The starting design is a nanobody (VHH) modelled against a type II toxin-antitoxin system toxin of the RelE/ParE family from Erysipelothrix aquatica. All structures and binding changes described here are computational predictions, not experimental observations.

Target sequence: MEIKYINEEEFYKEISKLNKKLFAKVIRTLETVEGDGLEYVDTKHVDGEIYEIRIRHANDAYRVLFKYDEKARDVIVVSHGFAKKTQRTPEKEKQKARRRFE

Starting nanobody sequence: QVQLAESGGGLVQAGGSLRLSCAASGRTSNLIDMGWFRQAPGKERDFVAGIIISRGFAYYADSVKGRFTITRDNYKNTLYLQMDSLKPEDTAVYYCKGIAYDDDTGDDYEVWGQGTLVTVSS

This is the structural model for those sequences.
Amino acid sequence: MEIKYINEEEFYKEISKLNKKLFAKVIRTLETVEGDGLEYVDTKHVDGEIYEIRIRHANDAYRVLFKYDEKARDVIVVSHGFAKKTQRTPEKEKQKARRRFE
Amino acid sequence: QVQLAESGGGLVQAGGSLRLSCAASGRTSNLIDMGWFRQAPGKERDFVAGIIISRGFAYYADSVKGRFTITRDNYKNTLYLQMDSLKPEDTAVYYCKGIAYDDDTGDDYEVWGQGTLVTVSS
């Protein structure tokens, strides 16, 4: 599966600020998506075209918001990620993803 | 069990250029990310630049973007930092860092080199 990013540099700069174990886990989870697809990672539908990849390490939780590409079934487009502080994806993060997807 | 060794530090005048090298050895196929950090006297270690090994994707601190270029030679397992338009505030000990998977413990670990001093004179 191919992963495209709205802003790849921003994404990796932000996850590089996480603790090393969560950072490594986010990288490895995205590598699993590329190599094996989404069936081996924890995903949820969030709202409209927005989906999330759910990543955990110890007590830390991270979410990566994405959509499927309009034309290619094996391509996703990542908006951004964020550290989860609550069970629900905050409305501001959903709105950010909507704006980035158009 | 990845080991890192930096080289290429030295004294350079402001506006000059320098290239740092970081040789990786050991279980280098287990590397996930590599990067450069720097520590000025009396300050904390600051991020400079990184590269995601599997994607070859480089990312930079805002303070060095456009002046520094991080690259990796896959065949030599060597990370480079090309530093151009150097300023006195770039003076620091530069450290190479790796994040790698440990086959024996099944966990991720951080590895650091010994550091190489860069001094930029005005």

Residues are numbered sequentially along each chain, without an antibody numbering scheme. The nanobody sits on a largely helical face of the target. Its Ile32 and Asp33 (CDR1), Ile52 (CDR2) and Ile99 (CDR3) together cover a hydrophobic patch formed by target Phe23 and Ile27.

CDR2 also gathers around target Tyr12, against which binder Ile52, Arg55, Phe57 and Tyr59 all pack. Arg55 forms salt bridges with target Glu8 and Glu34, and binder Ser54 hydrogen-bonds to target Glu31. From the framework, Asp62 and Lys65 pair with target Lys13 and Glu9, respectively. CDR3 meets a basic stretch, where binder Asp107 pairs with target Lys21, Asp108 pairs with Arg28, and Glu110 rests against Lys20.

## Mutant 1: D33A

Against the target, D33A makes for a better predicted binder than the starting design. Asp33 in CDR1 packs against target Phe23, and alanine keeps that contact. Elsewhere, the backbone of binder Tyr60 gains a hydrogen bond to target Lys13. A carboxylate pressed against an aromatic ring gives up water without gaining a charged partner, so a methyl group probably suits this spot better. D33A is carried forward.

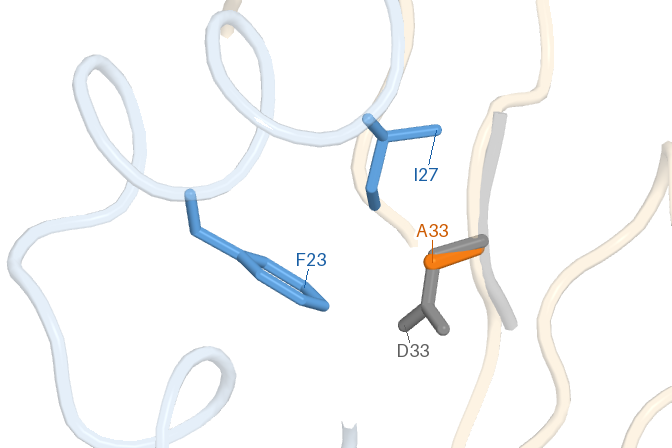
D33A near target Phe23 and Ile27, with the old side chain in gray, the new one in orange and target residues in blue. Dashes in these pictures mark polar contacts in a single prediction; a bond that most other predictions lack is treated as absent in the text.

## Mutant 2: E110D

With E110D, predicted binding falls sharply relative to the best design so far. Glu110 in CDR3 lies against target Lys20, whereas the mutant has no reliable modelled pose. Aspartate keeps the charge but is one methylene shorter, so reach may matter here, although there are no new contacts to confirm this. Glu110 stays.

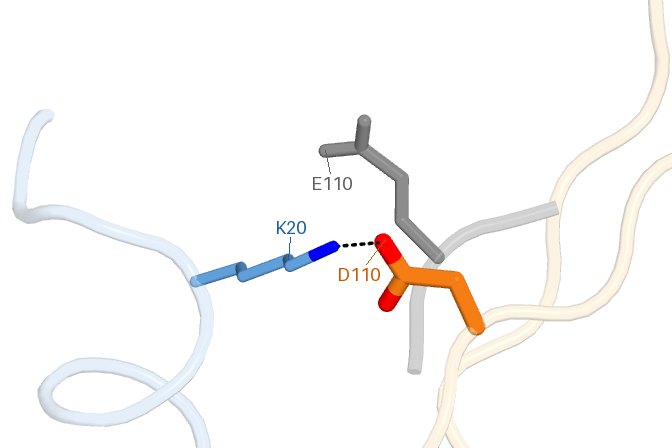
E110D beside target Lys20.

## Mutant 3: Y101R and D107E

Y101R with D107E registers as a possible neutral change in predicted affinity. In CDR3, Tyr101 only grazes target Arg28, while Arg101 packs against it and brings like charges together. Glu107 preserves the salt bridge from Asp107 to target Lys21 but loses the accompanying packing. Binder Ile32 gains contact with target Ala24. The edits could be individually harmless or could offset each other, and neither is kept.

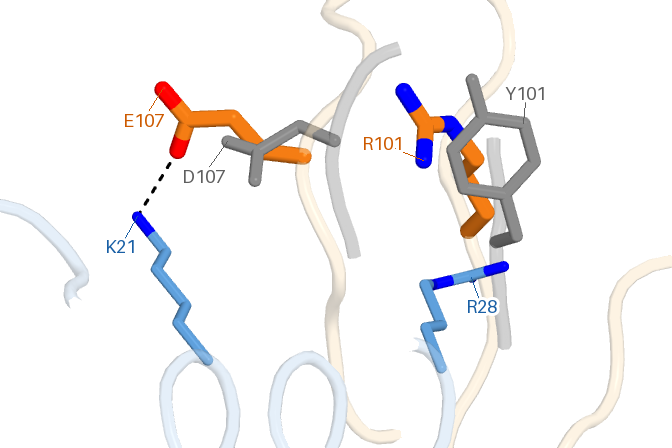
D107E and Y101R with target Lys21 and Arg28.

## Mutant 4: Y101R

For the binder in complex with the target, Y101R alone is predicted to be roughly affinity-neutral. Arginine again replaces the glancing contact of tyrosine with a positive charge near target Arg28, and binder Ile32 shifts from target Ile27 to Ala24. The expected repulsion carries no evident cost, perhaps because a flexible side chain at the rim can remain solvated. Tyr101 is retained.

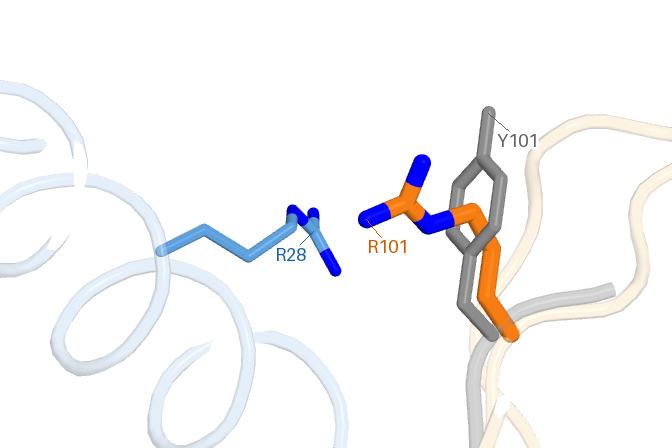
Y101R beside target Arg28.

## Mutant 5: Y59S and I99V

Together, Y59S and I99V make for a much worse predicted binder. In the best design so far, Tyr59 in CDR2 spans target Tyr12, Lys13 and Ser16, and Ile99 in CDR3 packs against target Phe23. The mutant cannot be placed on the target with confidence. Both edits shrink side chains that contact the target, so lost packing is a plausible cause, but the effect cannot be assigned to either one. Both are discarded.

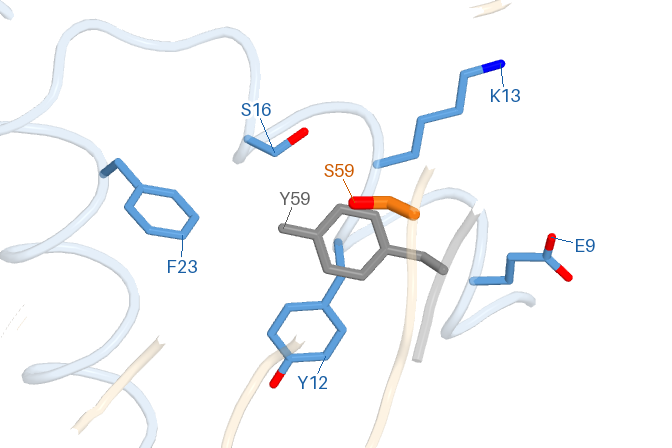
Y59S, with target Glu9, Tyr12, Lys13, Ser16 and Phe23 drawn.

## Mutant 6: E110Q

With E110Q, predicted binding goes down. Glutamine packs against target Lys20 as glutamate does, but carries no charge. The backbone hydrogen bond from binder Tyr60 to target Lys13 disappears, while binder Ile32 and Tyr101 gain packing on target Arg28, and binder Lys65 on target Glu9.

Although Glu110 forms no modelled salt bridge, its charge may still be favorable beside this basic stretch. Taken with the larger predicted loss for aspartate, the result suggests that both length and charge count. Glu110 again stays.

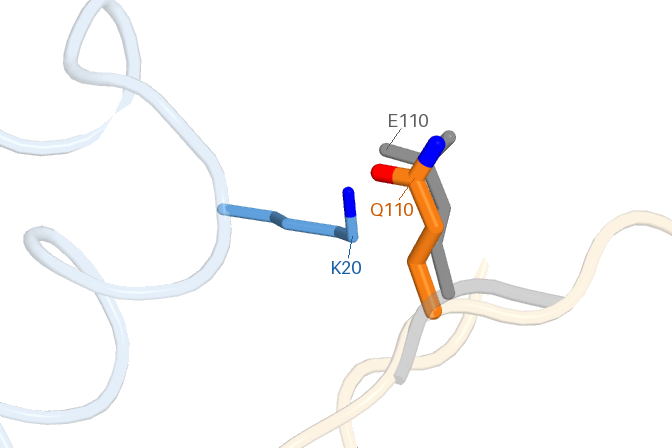
E110Q beside target Lys20.

## Mutant 7: D103E

D103E registers as probably making no difference to predicted affinity. Neither aspartate nor glutamate at this CDR3 position makes a persistent contact with the target. Lengthening the side chain while keeping its charge therefore has little to act on, and the edit is not kept.

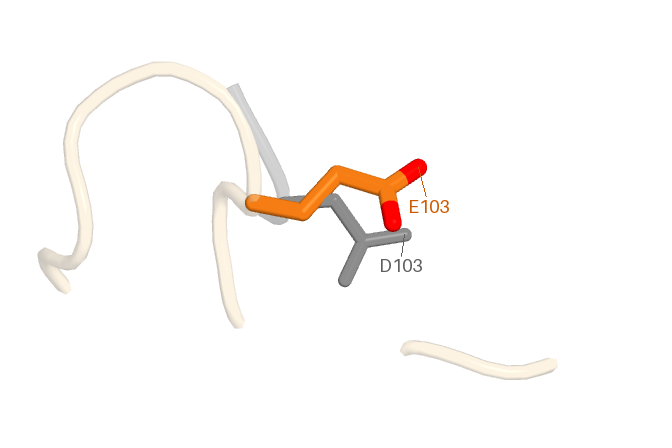
D103E, with no target residue close enough to be drawn.

## Mutant 8: I32Y and F57Y

In the complex, the combination of I32Y and F57Y is predicted to be strongly affinity-reducing. Before the edits, binder Ile32 touches target Ile27, and binder Phe57 lies against target Glu8, Glu9 and Tyr12. Afterwards, no dependable pose emerges. A large ring at position 32 or an added hydroxyl at position 57 could crowd the interface, but this mutant cannot distinguish the two. Neither edit is carried forward.

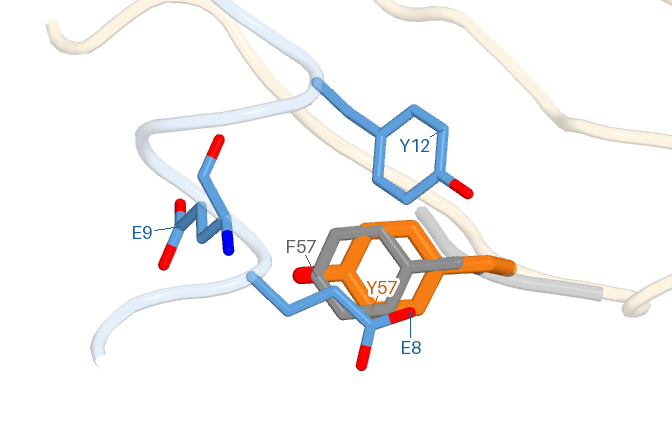
F57Y with target Glu8, Glu9 and Tyr12.

## Mutant 9: Y109S

Against the target, Y109S makes for an essentially unchanged predicted binder. Tyr109 in CDR3 only brushes target Lys20, and serine does the same. Binder Ile32 picks up contact with target Ala24. That a whole ring can be removed with so little effect suggests it contributes little to the interface. The best design so far is unchanged.

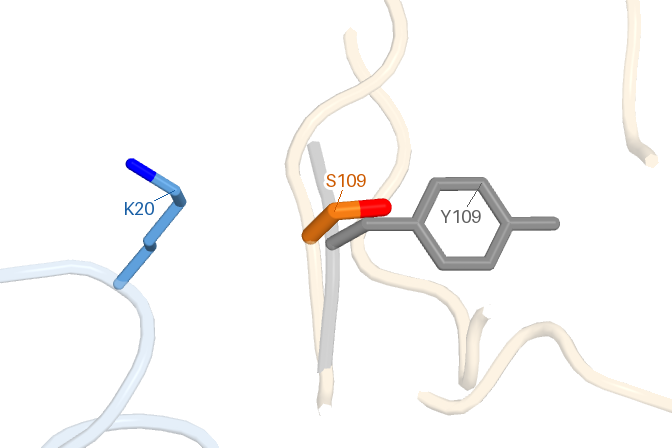
Y109S near target Lys20.

## Mutant 10: D107E

With D107E alone, predicted binding stays put. Glutamate keeps the salt bridge to target Lys21 without the packing that aspartate provides, and binder Lys65 gains packing on target Glu9. The flexible lysine can presumably meet an acid of either length. Since Y101R is also neutral alone, mutant 3 does not appear to conceal opposing effects. Asp107 is retained.

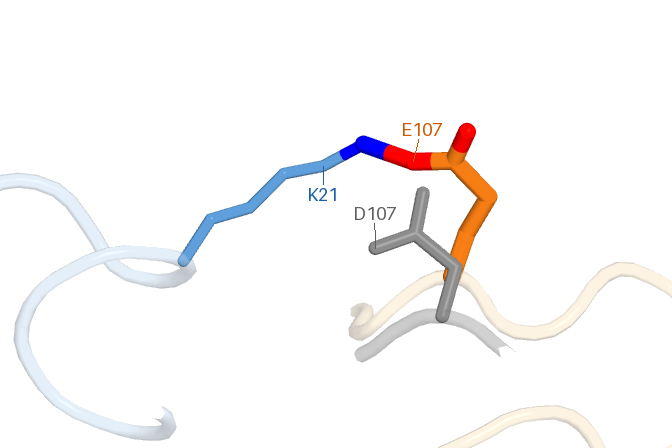
D107E beside target Lys21.

## Mutant 11: F57L and Y109H

F57L with Y109H registers as a large predicted affinity gain. Leu57 keeps the contacts of Phe57 with target Glu8 and Tyr12 but releases Glu9. His109, like the tyrosine it replaces, makes only marginal contact with target Lys20.

The rest of CDR2 adjusts. Binder Arg55 gains packing on Tyr5 in a target strand, binder Tyr59 exchanges target Tyr12 for Glu9, and binder Ser54 loses its packing on target Glu31. These changes cluster around position 57, although this pair alone cannot establish which edit is responsible. Both edits join D33A in the best design so far.

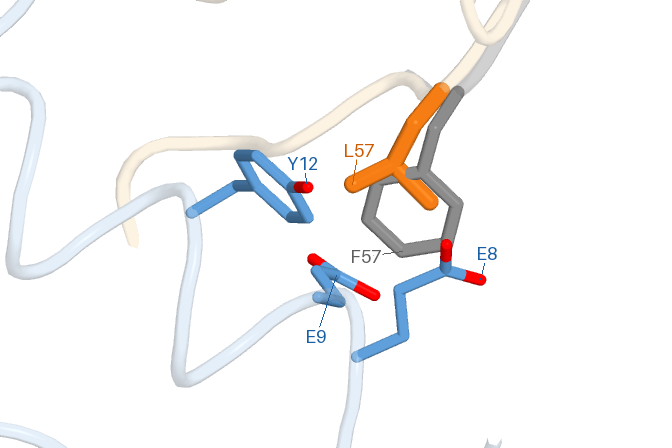
F57L with target Glu8, Glu9 and Tyr12.

## Mutant 12: Y101R

In this new background, Y101R is predicted to be an affinity-neutral change. Arginine, like tyrosine, scarcely reaches target Arg28, and binder Ile32 again moves from target Ile27 to Ala24. The repeated result supports a peripheral role for position 101. The edit is not kept.

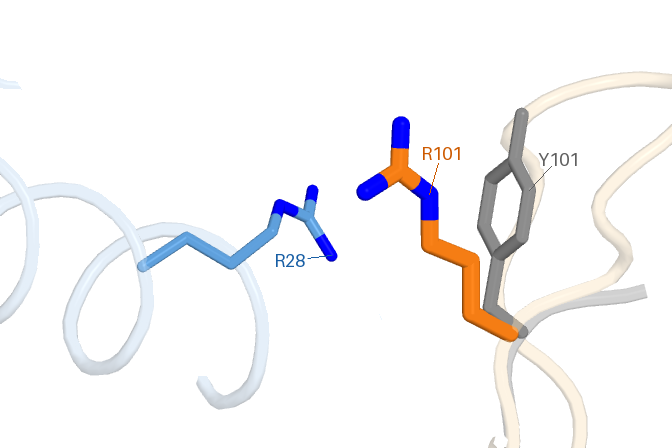
Y101R near target Arg28.

## Mutant 13: L57F

The reversion L57F, with His109 left in place, makes for a much worse predicted binder. Phenylalanine regains target Glu9 in addition to Glu8 and Tyr12. Packing returns between binder Ser54 and target Glu31 and between binder Tyr59 and target Tyr12, and binder Ile32 touches target Ala24. However, the backbone hydrogen bond from binder Tyr60 to target Lys13 is lost.

This mutant isolates position 57 and points to leucine as the main source of the predicted gain in mutant 11. Despite its extra contacts, the ring may be too bulky to sit comfortably beside the target's glutamates. Leu57 stays.

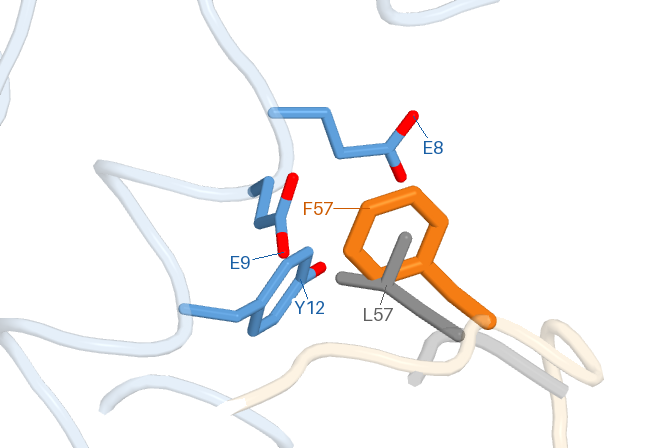
L57F with target Glu8, Glu9 and Tyr12.

## Mutant 14: L57T

With L57T, predicted binding goes up. Threonine keeps leucine's packing on target Glu8 and Tyr12 and adds a hydrogen bond to Glu8. Binder Ser54 and Tyr59 recover their packing on target Glu31 and Tyr12, respectively. Threonine probably suits this mixed surface because it is compact and offers both a hydroxyl for the carboxylate and a methyl group for packing. L57T is carried forward.

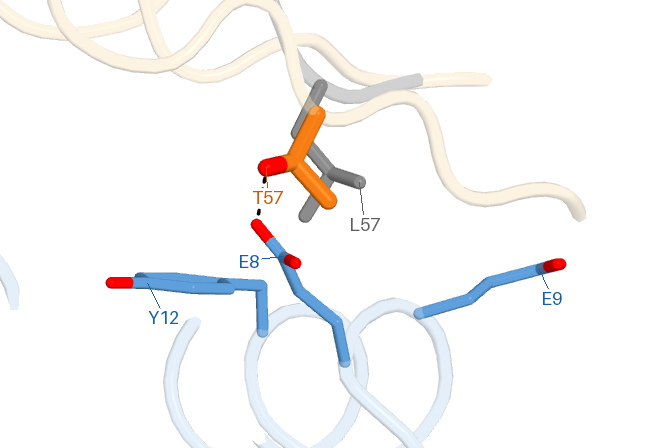
L57T with target Glu8, Glu9 and Tyr12.

## Mutant 15: R55D and T57F

R55D with T57F registers as a large predicted affinity loss. In the best design so far, binder Arg55 packs against target Tyr5 and Tyr12 and pairs with Glu8 and Glu34, while binder Thr57 hydrogen-bonds to Glu8. The mutant yields no trustworthy pose. Aspartate would put a negative charge among the glutamates, and phenylalanine would restore the bulky ring and remove the hydroxyl. Because phenylalanine is already disfavored here, the cost of R55D alone is unknown. Both edits are discarded.

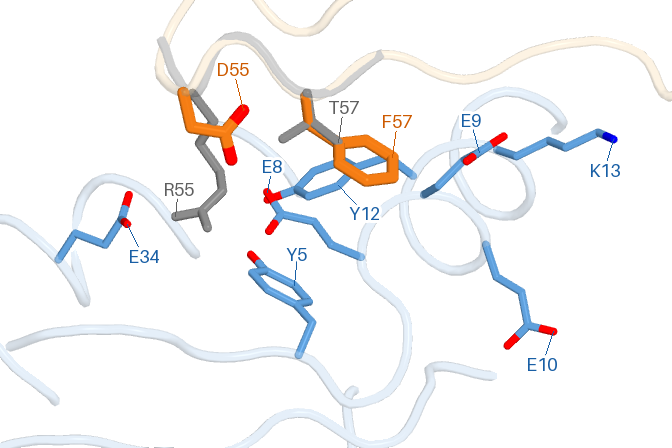
T57F and R55D laid onto the earlier design's pose, with target Tyr5, Glu8, Glu9, Glu10, Tyr12, Lys13 and Glu34.

## Mutant 16: I99L

For the binder in this complex, I99L is predicted to be about affinity-neutral. Leucine maintains isoleucine's packing on target Phe23 and also reaches Ala24, while binder Asp108 gains a backbone hydrogen bond with target Lys21. The added contacts bring no clear predicted benefit, which suggests that either isomer covers the patch adequately. Ile99 is retained.

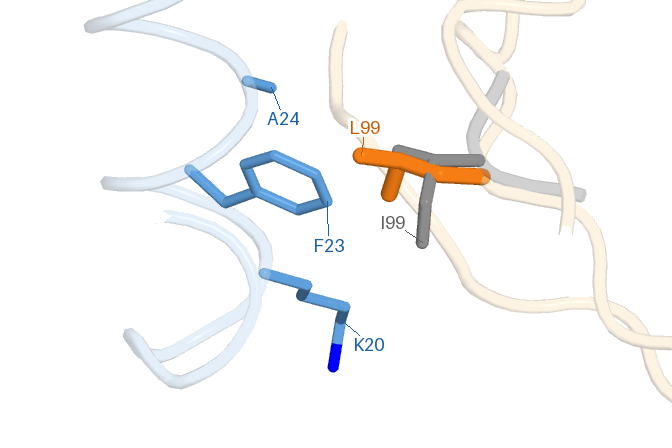
I99L with target Lys20, Phe23 and Ala24.

## The final design

The best design overall is mutant 14, which differs from the start by D33A, F57T and Y109H. It is predicted to bind far better than the starting design, and its interface is modelled with confidence.

Final nanobody sequence: QVQLAESGGGLVQAGGSLRLSCAASGRTSNLIAMGWFRQAPGKERDFVAGIIISRGTAYYADSVKGRFTITRDNYKNTLYLQMDSLKPEDTAVYYCKGIAYDDDTGDDHEVWGQGTLVTVSS

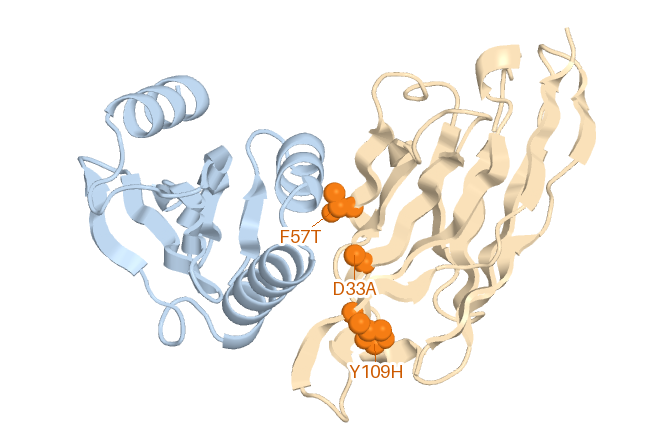
The final complex, with the target in pale blue, the binder in pale orange and the side chains that differ from the start as orange spheres.

## What the target wants from a binder

The predictions favor nonpolar cover for target Phe23 and its neighbors Ala24 and Ile27. Binder Ile32, Ala33, Ile52 and Ile99 provide it, with alanine preferred to aspartate at position 33 and leucine equivalent to isoleucine at position 99.

Near target Glu8 and Tyr12, they favor a compact residue at binder position 57, ideally one that donates a hydrogen bond: threonine surpasses leucine, which far surpasses phenylalanine. Binder Ser54, Arg55 and Tyr59 complete the modelled CDR2 interface, supported by the Tyr60 backbone and the framework salt bridges of Asp62 and Lys65, although none of these is tested by a single edit.

Along the basic stretch, the favored designs present acids: glutamate specifically at binder position 110 beside target Lys20, either acid at 107 for Lys21, and Asp108 for Arg28. Binder positions 101, 103 and 109 appear tolerant and offer little evident gain.

The predictions argue against a bulky ring at position 57 and against shortening or neutralizing Glu110. They also disfavor the pairs Y59S with I99V, I32Y with F57Y, and R55D with T57F. Throughout, they favor a match of size and chemistry to the local surface, and additional contacts alone do not ensure better predicted binding.